# Mutational analysis of a nanobody against a TusA family sulfurtransferase

The target is a sulfurtransferase TusA family protein from the Vibrio harveyi group, and the sequence studied may be one domain of it. Proteins of this family take part in the transfer of sulfur inside the cell. The binder is a nanobody, a single antibody domain that meets its target mainly through three loops, CDR1, CDR2 and CDR3. Residues are numbered sequentially along each chain as shown, not by an antibody scheme.

Target sequence: MGAWMELDTRGYPCPEPVAMTKVKLRHMNYGDSIVVINDTPSCIRDLQRLCTFLDHTLIAVEYNGPIARVTIRKGLEGEDY

Starting nanobody: QVQLVESGGGSVQAGGSLRLSCAASGSSLSSYNNAWFRQAPGKGREGVAVIARTIHYADAVKGRFTISQDNAKNTLYLQMNSLKPEDTAMYYCAAAKFVVIIEGTLQSGPMDYWGQGTQVTVSS

This is the structural model for those sequences.
């Protein structure tokens, strides 16, 4: 199981949370996970699209009031292909 | 506290359509995340669709089913098109403050309120 990290994007307007997440993912190892904490609904949909486009795994989405936690695992080399 | 009552179930031929309704009372649906689940005989409850911060569908129903909500009528809907025999199940309305989706699968455990269910039967 890879490493885990959190990225708090609350209070940032779109597209900032998506950009922040892309930067973190770029510098992560394959198999590492990031939990993106967000409070802007339109950004959550964009994060889901990001995972599809960049071939990362959307492990979980949790909604609790205004807050969402989106868990993304960076695609595993060889397993994604 | 919310009470949920489903209606609109019935029997239909494959390829047909049905519209399920879930009338809510006691509280406004706008205060919750609202979902449809289904349960075929001998199986667990399976998430079908949810309206939360975003809308999610199970892969098996994407493009065929549409979840919607009319807050003025305090009613949740499920429009089911291009029905298949494998869609045969008891369909349940559910509501919760907390929603969990794991690898595309809406989890039933966190749901706070459930309706009694309405039967959908799709014959080939």
């Amino acid at each position: 199981m890879g490493a885990w990290m959190e990225l708090d994007t609350r209070g940032y307007p779109c597209p900032e949370p998506v950009a922040m997440t892309k930067v973190k993912l770029r510098h992560m190892n394959y198999g590492d996970s990031i939990v993106v904490i967000n409070d802007t609904p339109s950004c959550i949909r964009d994060l889901q699209r990001l995972c599809t486009f960049l071939d990362h795994t959307l492990i979980a989405v949790e909604y609790n009031g205004p807050i969402a936690r989106v868990t993304i695992r960076k695609g595993l080399e060889g397993e994604d292909y | 506290q919310v009470q949920l009552v489903e209606s609109g179930g019935g029997s239909v031929q494959a390829g047909g359509s049905l519209r399920l309704s879930c009338a809510a009372s006691g509280s406004s649906l706008s205060s919750y995340n609202n979902a449809w689940f289904r349960q075929a005989p001998g199986k667990g409850r399976e998430g079908v669709a949810v309206i939360a911060r975003t809308i999610h569908y199970a892969d098996a129903v994407k493009g065929r089913f549409t979840i919607s909500q009319d807050n003025a009528k305090n009613t949740l809907y499920l429009q089911m098109n291009s029905l298949k025999p494998e869609d045969t199940a008891m369909y349940y309305c559910a509501a919760a403050k907390f929603v969990v989706i794991i690898e595309g699968t809406l989890q039933s455990g966190p749901m706070d309120y459930w309706g009694q269910g309405t039967q959908v039967t799709v014959s080939s």

The target site considered here combines strand residues from Thr57 to Asn64, with Ala68 and Arg73 nearby, a helical part that includes Pro41, Ile44, Arg45 and Gln48, and loop residues Gly65, Pro66 and Glu77. Much of this surface is hydrophobic, with one large aromatic side chain, Tyr63, and a few charged groups around it. Strand residues can also offer backbone groups for hydrogen bonding.

All structures and all binding outcomes below are computed predictions; none comes from a laboratory assay. For the starting nanobody, the modelling finds no placement on the target that can be trusted, so its contacts cannot be assigned. Each mutant is compared with the parent, meaning the best design up to that point.

## 1. Mutant p.Ile101Pro

If p.Ile101Pro is applied to the binder, binding is predicted to go down. The starting nanobody remains the parent. Residue 101 lies in CDR3, and no reliable contact can be assigned to it before or after the mutation. Proline has no backbone NH to donate and stiffens the chain, which may suit this loop poorly, but the model gives no direct evidence for this.

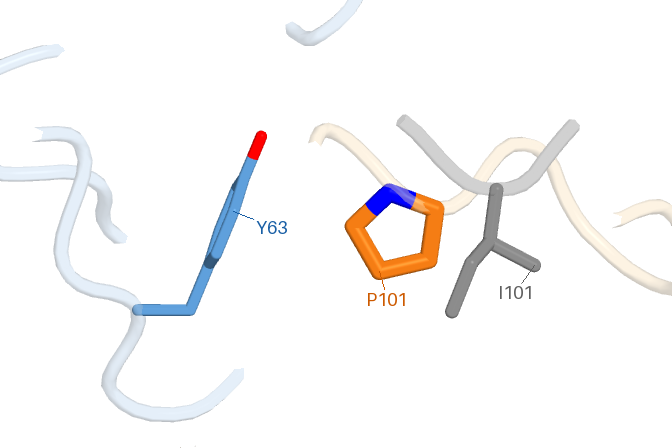
Close-up of p.Ile101Pro, with the old side chain in gray, the new one in orange and target residue Tyr63 in blue, the old binder being laid onto the new pose. Here and below, any dashes link polar atoms that lie close in one sampled model; the text counts only contacts that most of the models share.

## 2. Mutant p.Arg53Val/p.Phe98Trp/p.Val99Phe

Judged against the parent, the p.Arg53Val/p.Phe98Trp/p.Val99Phe variant's predicted hold on the target is neither firmer nor looser, and the parent is kept. The mutant does acquire a readable interface. Val53, in CDR2, rests against target Ile59. In CDR3, Trp98 covers Leu58, Ile59 and Val61, while Phe99 packs against Ile59 and Ala60 and its backbone hydrogen-bonds to the backbones of Ile59 and Val61. These contacts look favourable for a hydrophobic strand, yet they do not explain why the prediction fails to improve.

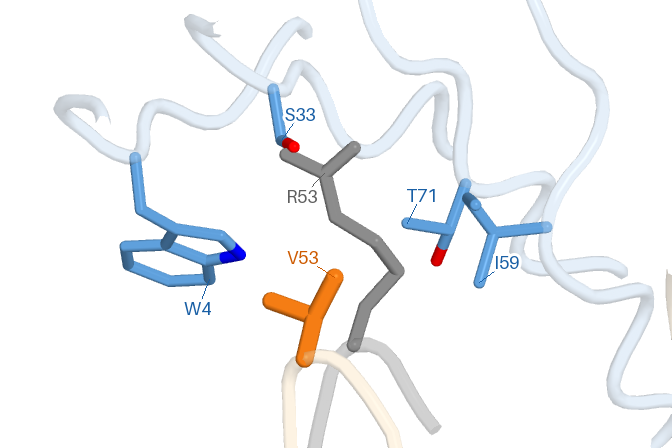
Close-up of p.Arg53Val, with the old binder laid onto the new pose and target residues Trp4, Ser33, Ile59 and Thr71 drawn.

## 3. Mutant p.Val100Ile/p.Ile101Phe/p.Glu103Tyr

Mutant p.Val100Ile/p.Ile101Phe/p.Glu103Tyr; the target binding is predicted to be diminished, so the parent does not change. All three mutations fall in CDR3. They add bulk at positions 100 and 101 and exchange a negative charge for an aromatic ring at position 103. None of these residues has a dependable contact in either design, so the loss cannot be assigned to any one of them.

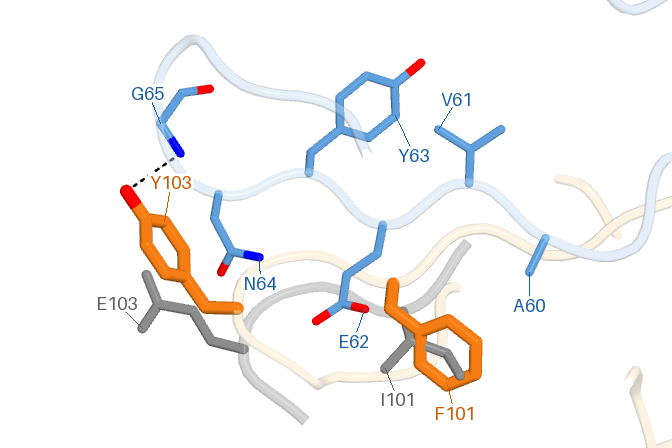
Close-up of p.Ile101Phe and p.Glu103Tyr, with the old binder laid onto the new pose and target residues from Ala60 to Gly65 drawn.

## 4. Mutant p.Lys97Arg/p.Phe98Glu

For binding to the target, p.Lys97Arg/p.Phe98Glu is predicted to be harmful, and the parent stands. Both residues are in CDR3. The first mutation keeps a positive charge, whereas the second replaces a large aromatic side chain with an acidic one. That new charge is the more drastic change and may be the costly one, but the two are not tested separately and neither has a dependable contact before or after.

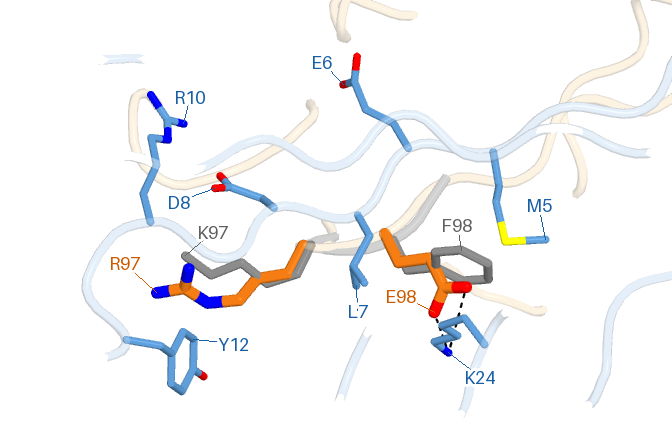
Close-up of p.Phe98Glu and p.Lys97Arg, with the old binder laid onto the new pose and target residues including Glu6, Asp8, Arg10, Tyr12 and Lys24 drawn.

## 5. Mutant p.Val100Ala/p.Ile101Met

For the p.Val100Ala/p.Ile101Met variant, predicted affinity for the target relative to the parent falls. The starting nanobody is still the parent. Alanine shortens the side chain at CDR3 position 100, and methionine replaces a branched side chain with a flexible one at position 101. Both remain hydrophobic, so polarity is not the obvious cause. Without trusted contacts on either side of the comparison, the model does not show what is lost.

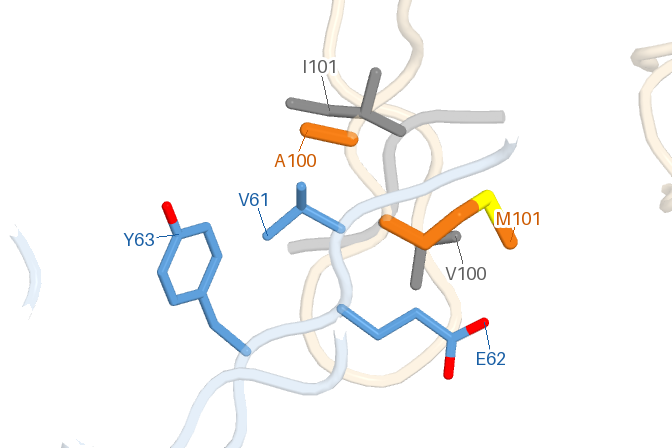
Close-up of p.Ile101Met and p.Val100Ala, with target residues Val61, Glu62 and Tyr63 drawn.

## 6. Mutant p.Arg53Asn/p.Val99Ser/p.Ile101Asn

If p.Arg53Asn/p.Val99Ser/p.Ile101Asn is introduced, the predicted verdict for binding is impairment, and the parent is retained. The CDR2 mutation removes a positive charge, while the two CDR3 mutations turn hydrophobic side chains into polar ones. Losing hydrophobic surface from CDR3 is a plausible reason for the result. It remains an inference, because none of the three positions has a reliable contact and they change together.

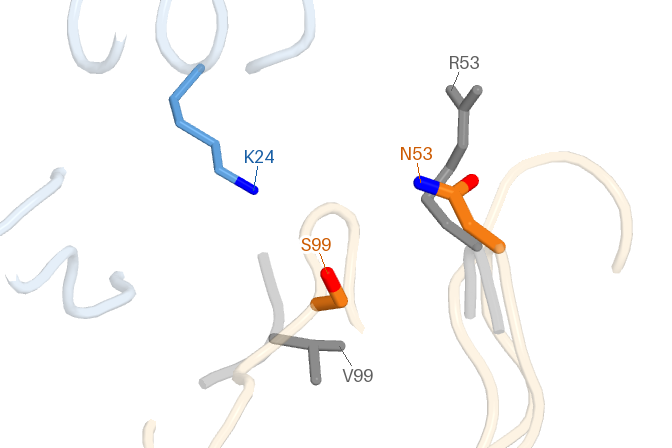
Close-up of p.Arg53Asn and p.Val99Ser, with the old binder laid onto the new pose and target residue Lys24 drawn.

## 7. Mutant p.Asn33Phe/p.Glu103Tyr

If p.Asn33Phe/p.Glu103Tyr is applied to the binder, binding is predicted to go up by a large margin, and this double mutant becomes the parent. The old residues had no assignable contacts; the new ones sit in a well-defined interface. Phe33, in CDR1, packs against target Tyr63 and Gly65. Tyr103, in CDR3, lies against Thr57, Ile59 and Glu77, and its backbone hydrogen-bonds to that of Ile59. Two aromatic side chains plausibly match this largely hydrophobic surface better than an amide and an acid, although their shares of the gain are not separated.

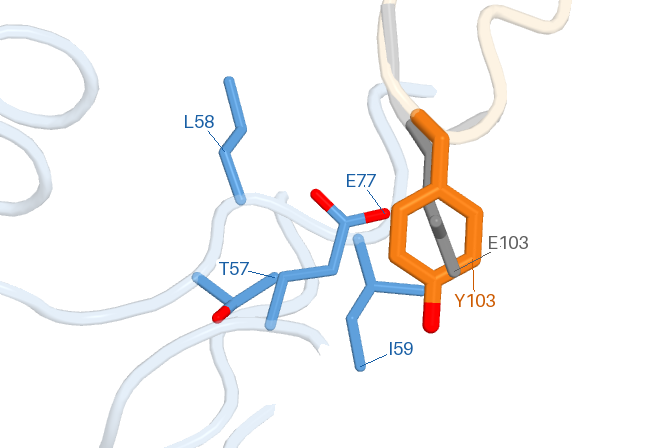
Close-up of p.Glu103Tyr, with target residues Thr57, Leu58, Ile59 and Glu77 drawn.

## 8. Mutant p.Ala52Ile

Judged against the parent, the p.Ala52Ile variant's predicted hold on the target is much looser, and the parent is unchanged. In the parent, the small Ala52 of CDR2 fits against target Tyr63. With isoleucine there, the model no longer gives a trustworthy placement. The added bulk is the likely reason, since the side chain stays hydrophobic and only this residue changes.

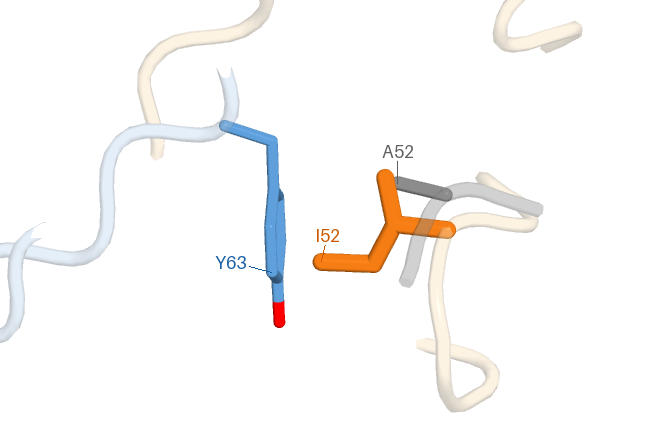
Close-up of p.Ala52Ile, with the variant laid onto the earlier design's pose and target residue Tyr63 drawn.

## 9. Mutant p.Thr54Asn/p.Ile101Leu/p.Tyr103Arg

Mutant p.Thr54Asn/p.Ile101Leu/p.Tyr103Arg; the target binding is predicted to be strongly diminished, and the parent is kept. Three contacts are at stake. Thr54 of CDR2 packs against target Ile44 and hydrogen-bonds to Tyr63; Ile101 of CDR3 makes a backbone-to-backbone hydrogen bond with Val61; Tyr103 covers Thr57, Ile59 and Glu77. None can be placed reliably in the mutant. Exchanging the aromatic ring at position 103 for a charged side chain may contribute, but the combined test cannot single it out.

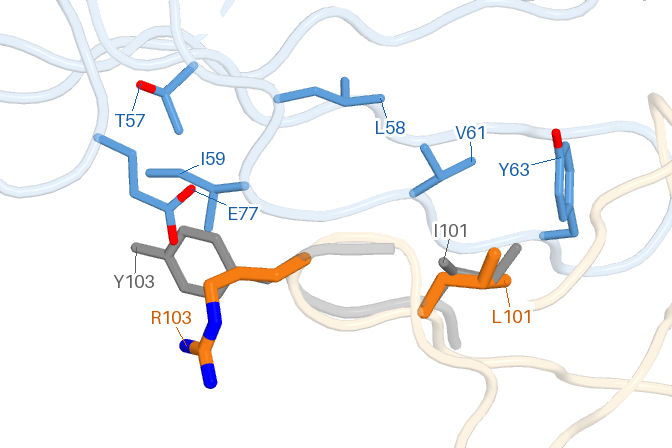
Close-up of p.Tyr103Arg and p.Ile101Leu, with the variant laid onto the earlier design's pose and target residues Thr57, Leu58, Ile59, Val61, Tyr63 and Glu77 drawn.

## 10. Mutant p.Ala52Leu

For binding to the target, p.Ala52Leu is predicted to be severely harmful, so the parent stays in place. The contact between Ala52 and target Tyr63 disappears, Leu52 finds no lasting partner, and the whole binder adopts a different pose. As with isoleucine at this position, the larger side chain probably does not fit where alanine does.

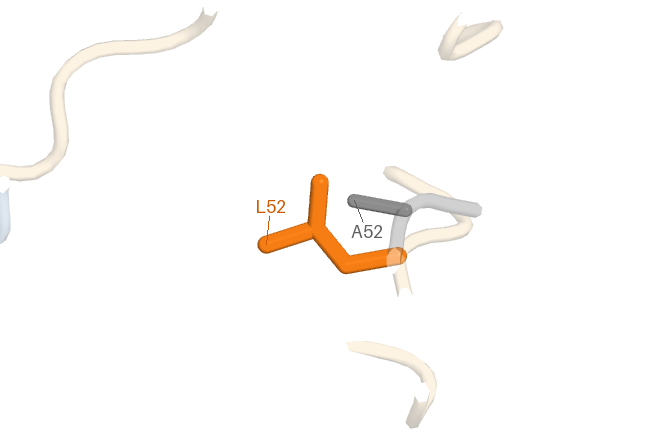
Close-up of p.Ala52Leu, with the old binder laid onto the new pose and no target residue close enough to be drawn.

## 11. Mutant p.Ser28Thr/p.Arg53Leu/p.Phe98Asn

For the p.Ser28Thr/p.Arg53Leu/p.Phe98Asn variant, predicted affinity for the target relative to the parent rises, and the triple mutant becomes the new parent. Residue 28, in CDR1, has no lasting contact before or after. In CDR2, Arg53 packs against target Pro41, Tyr63 and Pro66, whereas Leu53 packs against Ile44, Tyr63, Pro66 and Ile67. In CDR3, Phe98 rests on Tyr63 and Asn64, while Asn98 hydrogen-bonds to Asn64; the backbone of nearby Lys97 also gains a hydrogen bond to that of Gly65. Leucine's uncharged side chain plausibly suits the hydrophobic patch, but the credit is shared among the mutations.

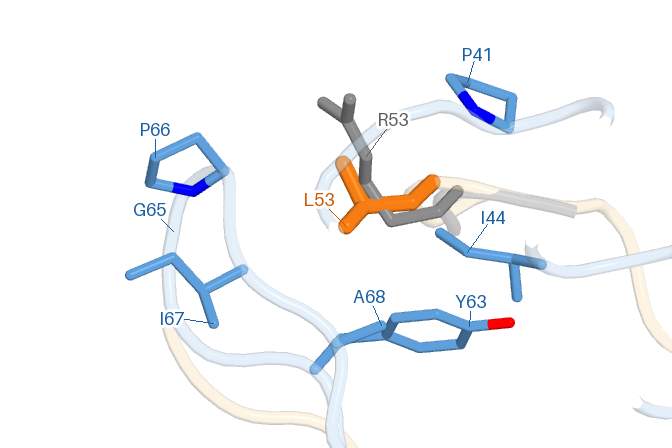
Close-up of p.Arg53Leu, with target residues Pro41, Ile44, Tyr63, Gly65, Pro66, Ile67 and Ala68 drawn.

## 12. Mutant p.Phe33Pro/p.Tyr103Thr

If p.Phe33Pro/p.Tyr103Thr is introduced, the predicted verdict for binding is severe impairment, and the parent remains. Phe33 had packed against target Tyr63 and Gly65, and Tyr103 against Thr57, Ile59 and Glu77, with a backbone hydrogen bond to Ile59. Neither replacement can be placed with any assurance. Both aromatic rings are removed at once, which probably explains much of the loss without showing which matters more.

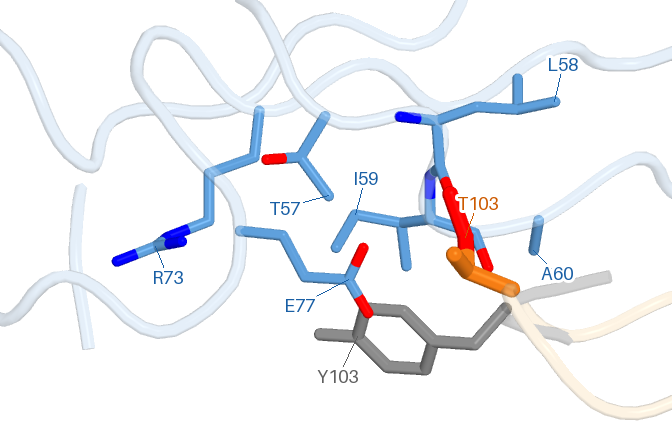
Close-up of p.Tyr103Thr, with target residues Thr57, Leu58, Ile59, Ala60, Arg73 and Glu77 drawn.

## 13. Mutant p.Asn98Asp/p.Ile102Met

If p.Asn98Asp/p.Ile102Met is applied to the binder, binding is predicted to go down sharply, leaving the parent as it was. Asn98 had hydrogen-bonded to target Asn64, and Ile102 had made only slight contact with Ile59 and Ala60. Both residues are in CDR3, and neither replacement has a dependable position. Aspartate introduces a negative charge not far from target Glu62, a possible source of repulsion, though the methionine may also play a part.

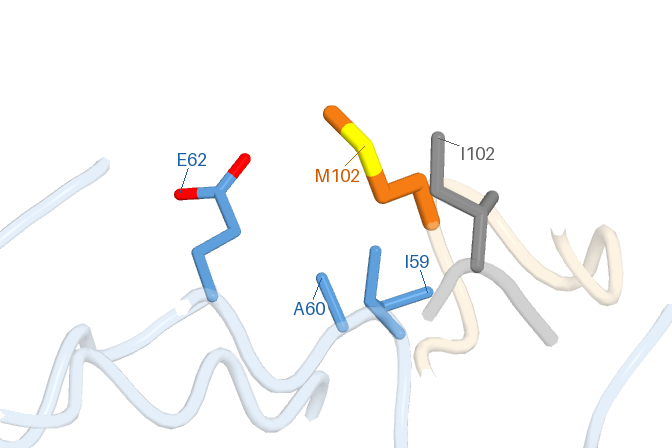
Close-up of p.Ile102Met, with target residues Ile59, Ala60 and Glu62 drawn.

## 14. Mutant p.Phe33Tyr

Judged against the parent, the p.Phe33Tyr variant's predicted hold on the target is neither firmer nor looser, and the parent is not replaced. Phe33 packs against target Tyr63 and Gly65. Tyr33 keeps the packing on Tyr63, and its side chain hydrogen-bonds to the backbone of Gly65. The retained aromatic ring probably accounts for the similar result; the extra hydrogen bond brings no predicted advantage.

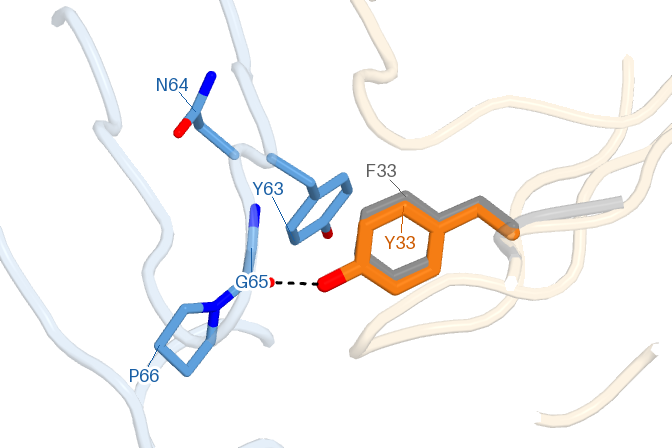
Close-up of p.Phe33Tyr, with target residues Tyr63, Asn64, Gly65 and Pro66 drawn.

## 15. Mutant p.Phe33Ile

Mutant p.Phe33Ile; the target binding is predicted to be greatly diminished, and the parent holds. Isoleucine is hydrophobic but not aromatic. Instead of packing against target Tyr63 and Gly65, residue 33 now touches Ile59, and the binder sits in a different pose. The missing ring is the likely cause, since tyrosine at the same position is tolerated.

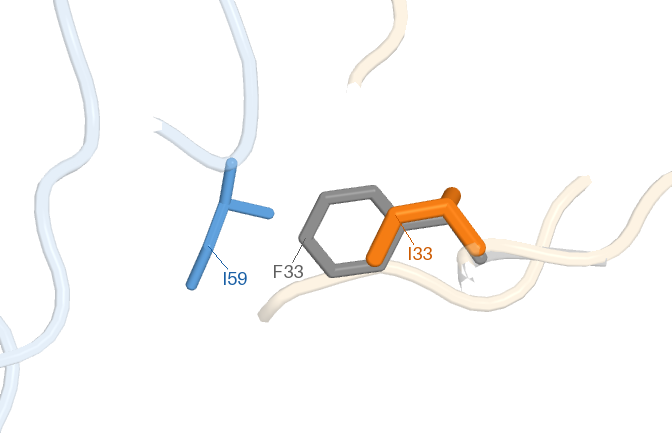
Close-up of p.Phe33Ile, with the old binder laid onto the new pose and target residue Ile59 drawn.

## 16. Mutant p.Met111Ile

For binding to the target, p.Met111Ile is predicted to be beneficial, and the mutant becomes the parent. Residue 111 lies towards the end of CDR3 and has no lasting target contact as methionine or as isoleucine. The backbone hydrogen bond between Lys97 and target Gly65 is even lost. The contacts therefore do not explain the gain; an effect on the loop itself is possible but not shown.

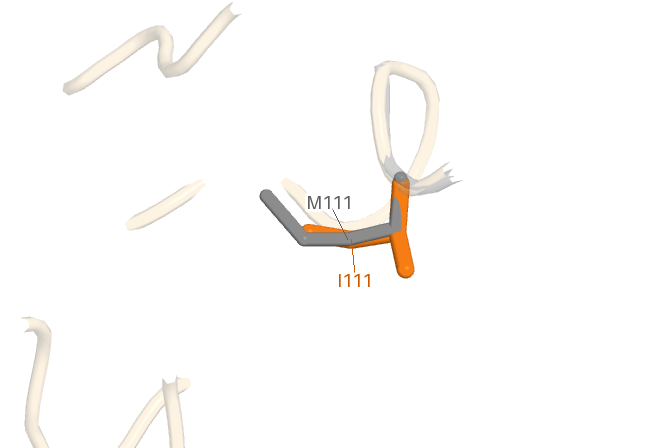
Close-up of p.Met111Ile, with no target residue close enough to be drawn.

## 17. Mutant p.Leu53Gln/p.Lys97Ser/p.Asn98Thr

For the p.Leu53Gln/p.Lys97Ser/p.Asn98Thr variant, predicted affinity for the target relative to the parent falls, and the parent is retained. Leu53 packs against target Ile44, Tyr63, Pro66 and Ile67. Gln53 instead packs against Pro41, Ile44 and Tyr63, and its side chain hydrogen-bonds to the backbones of Gly65 and Pro66. Residues 97 and 98 keep the same light contacts, but Thr54 no longer packs against Arg45. The polar side chain at position 53 may be a poorer match for the hydrophobic patch despite its new hydrogen bonds, although three mutations act together.

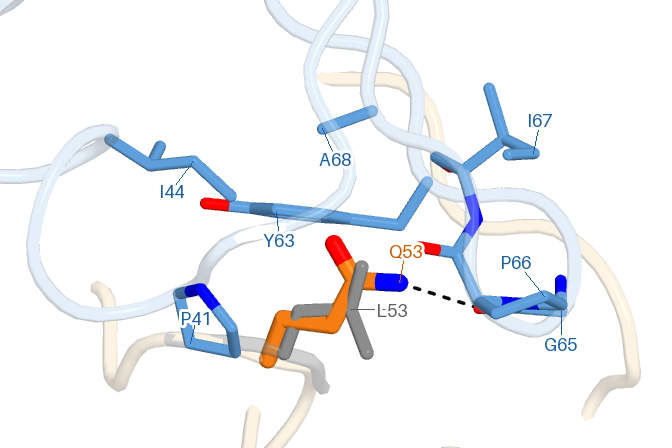
Close-up of p.Leu53Gln, with target residues Pro41, Ile44, Tyr63, Gly65, Pro66, Ile67 and Ala68 drawn.

## 18. Mutant p.Ile101Val

If p.Ile101Val is introduced, the predicted verdict for binding is impairment, and the parent is left unchanged. The backbone hydrogen bond from residue 101 to target Val61 survives, and the backbone of Lys97 regains its hydrogen bond to Gly65. The listed contacts therefore do not account for the loss. Valine is slightly smaller than isoleucine, so a little hydrophobic contact or loop packing may be missing.

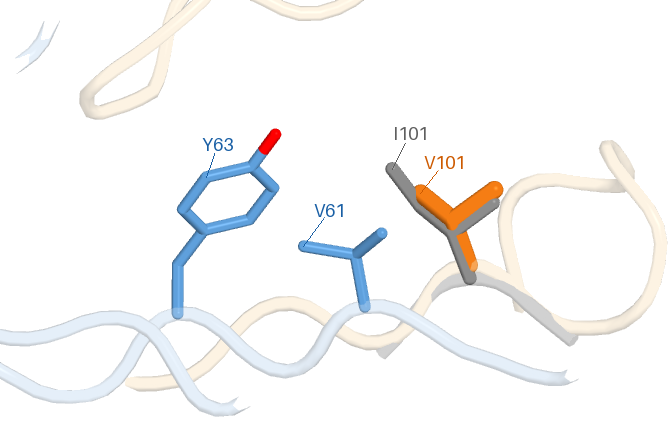
Close-up of p.Ile101Val, with target residues Val61 and Tyr63 drawn.

## The best design and what the target favours

The best design overall is the p.Met111Ile mutant, which also carries p.Ser28Thr, p.Asn33Phe, p.Arg53Leu, p.Phe98Asn and p.Glu103Tyr. It is predicted to bind far better than the starting nanobody.

Final nanobody: QVQLVESGGGSVQAGGSLRLSCAASGSTLSSYFNAWFRQAPGKGREGVAVIALTIHYADAVKGRFTISQDNAKNTLYLQMNSLKPEDTAMYYCAAAKNVVIIYGTLQSGPIDYWGQGTQVTVSS

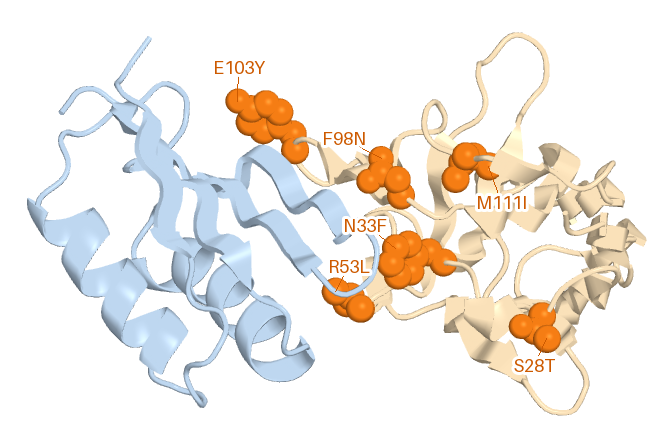
The whole final complex, with the target in pale blue, the binder in pale orange and the side chains that differ from the starting design as orange spheres.

The predictions favour a binder that surrounds target Tyr63 and lines CDR3 along the neighbouring strand. Position 33 calls for an aromatic side chain: phenylalanine and tyrosine perform alike, while isoleucine is much worse. Position 52 needs to stay small, because both isoleucine and leucine there are strongly unfavourable. Beside it, Thr54 packs against Pro41, Ile44 and Arg45 and hydrogen-bonds to Tyr63, and is best kept, although its replacement was tested only in combination.

Position 53 appears to favour leucine, which reaches Ile44, Tyr63, Pro66 and Ile67; the evidence comes from combined mutations. Tyrosine at position 103 covers Thr57, Ile59 and Glu77 and also hydrogen-bonds to Arg73 and Glu77. It belongs to the most successful early change, and designs that replace it with arginine or threonine fare far worse, always with other mutations present. Tyrosine there is not sufficient by itself, as the early p.Val100Ile/p.Ile101Phe/p.Glu103Tyr mutant shows.

Isoleucine is the safest choice at position 101, where every substitution tried accompanies a loss and both proline and valine do so alone. Its backbone bonds to Val61, and that of Val99 bonds to Tyr63. At position 98, asparagine is part of the best design, while both mutants with an acidic residue there are worse, so negative charge is best avoided. Finally, the gain from isoleucine at position 111 is a reminder that a residue without target contacts can still matter in the prediction, for reasons the contacts do not reveal.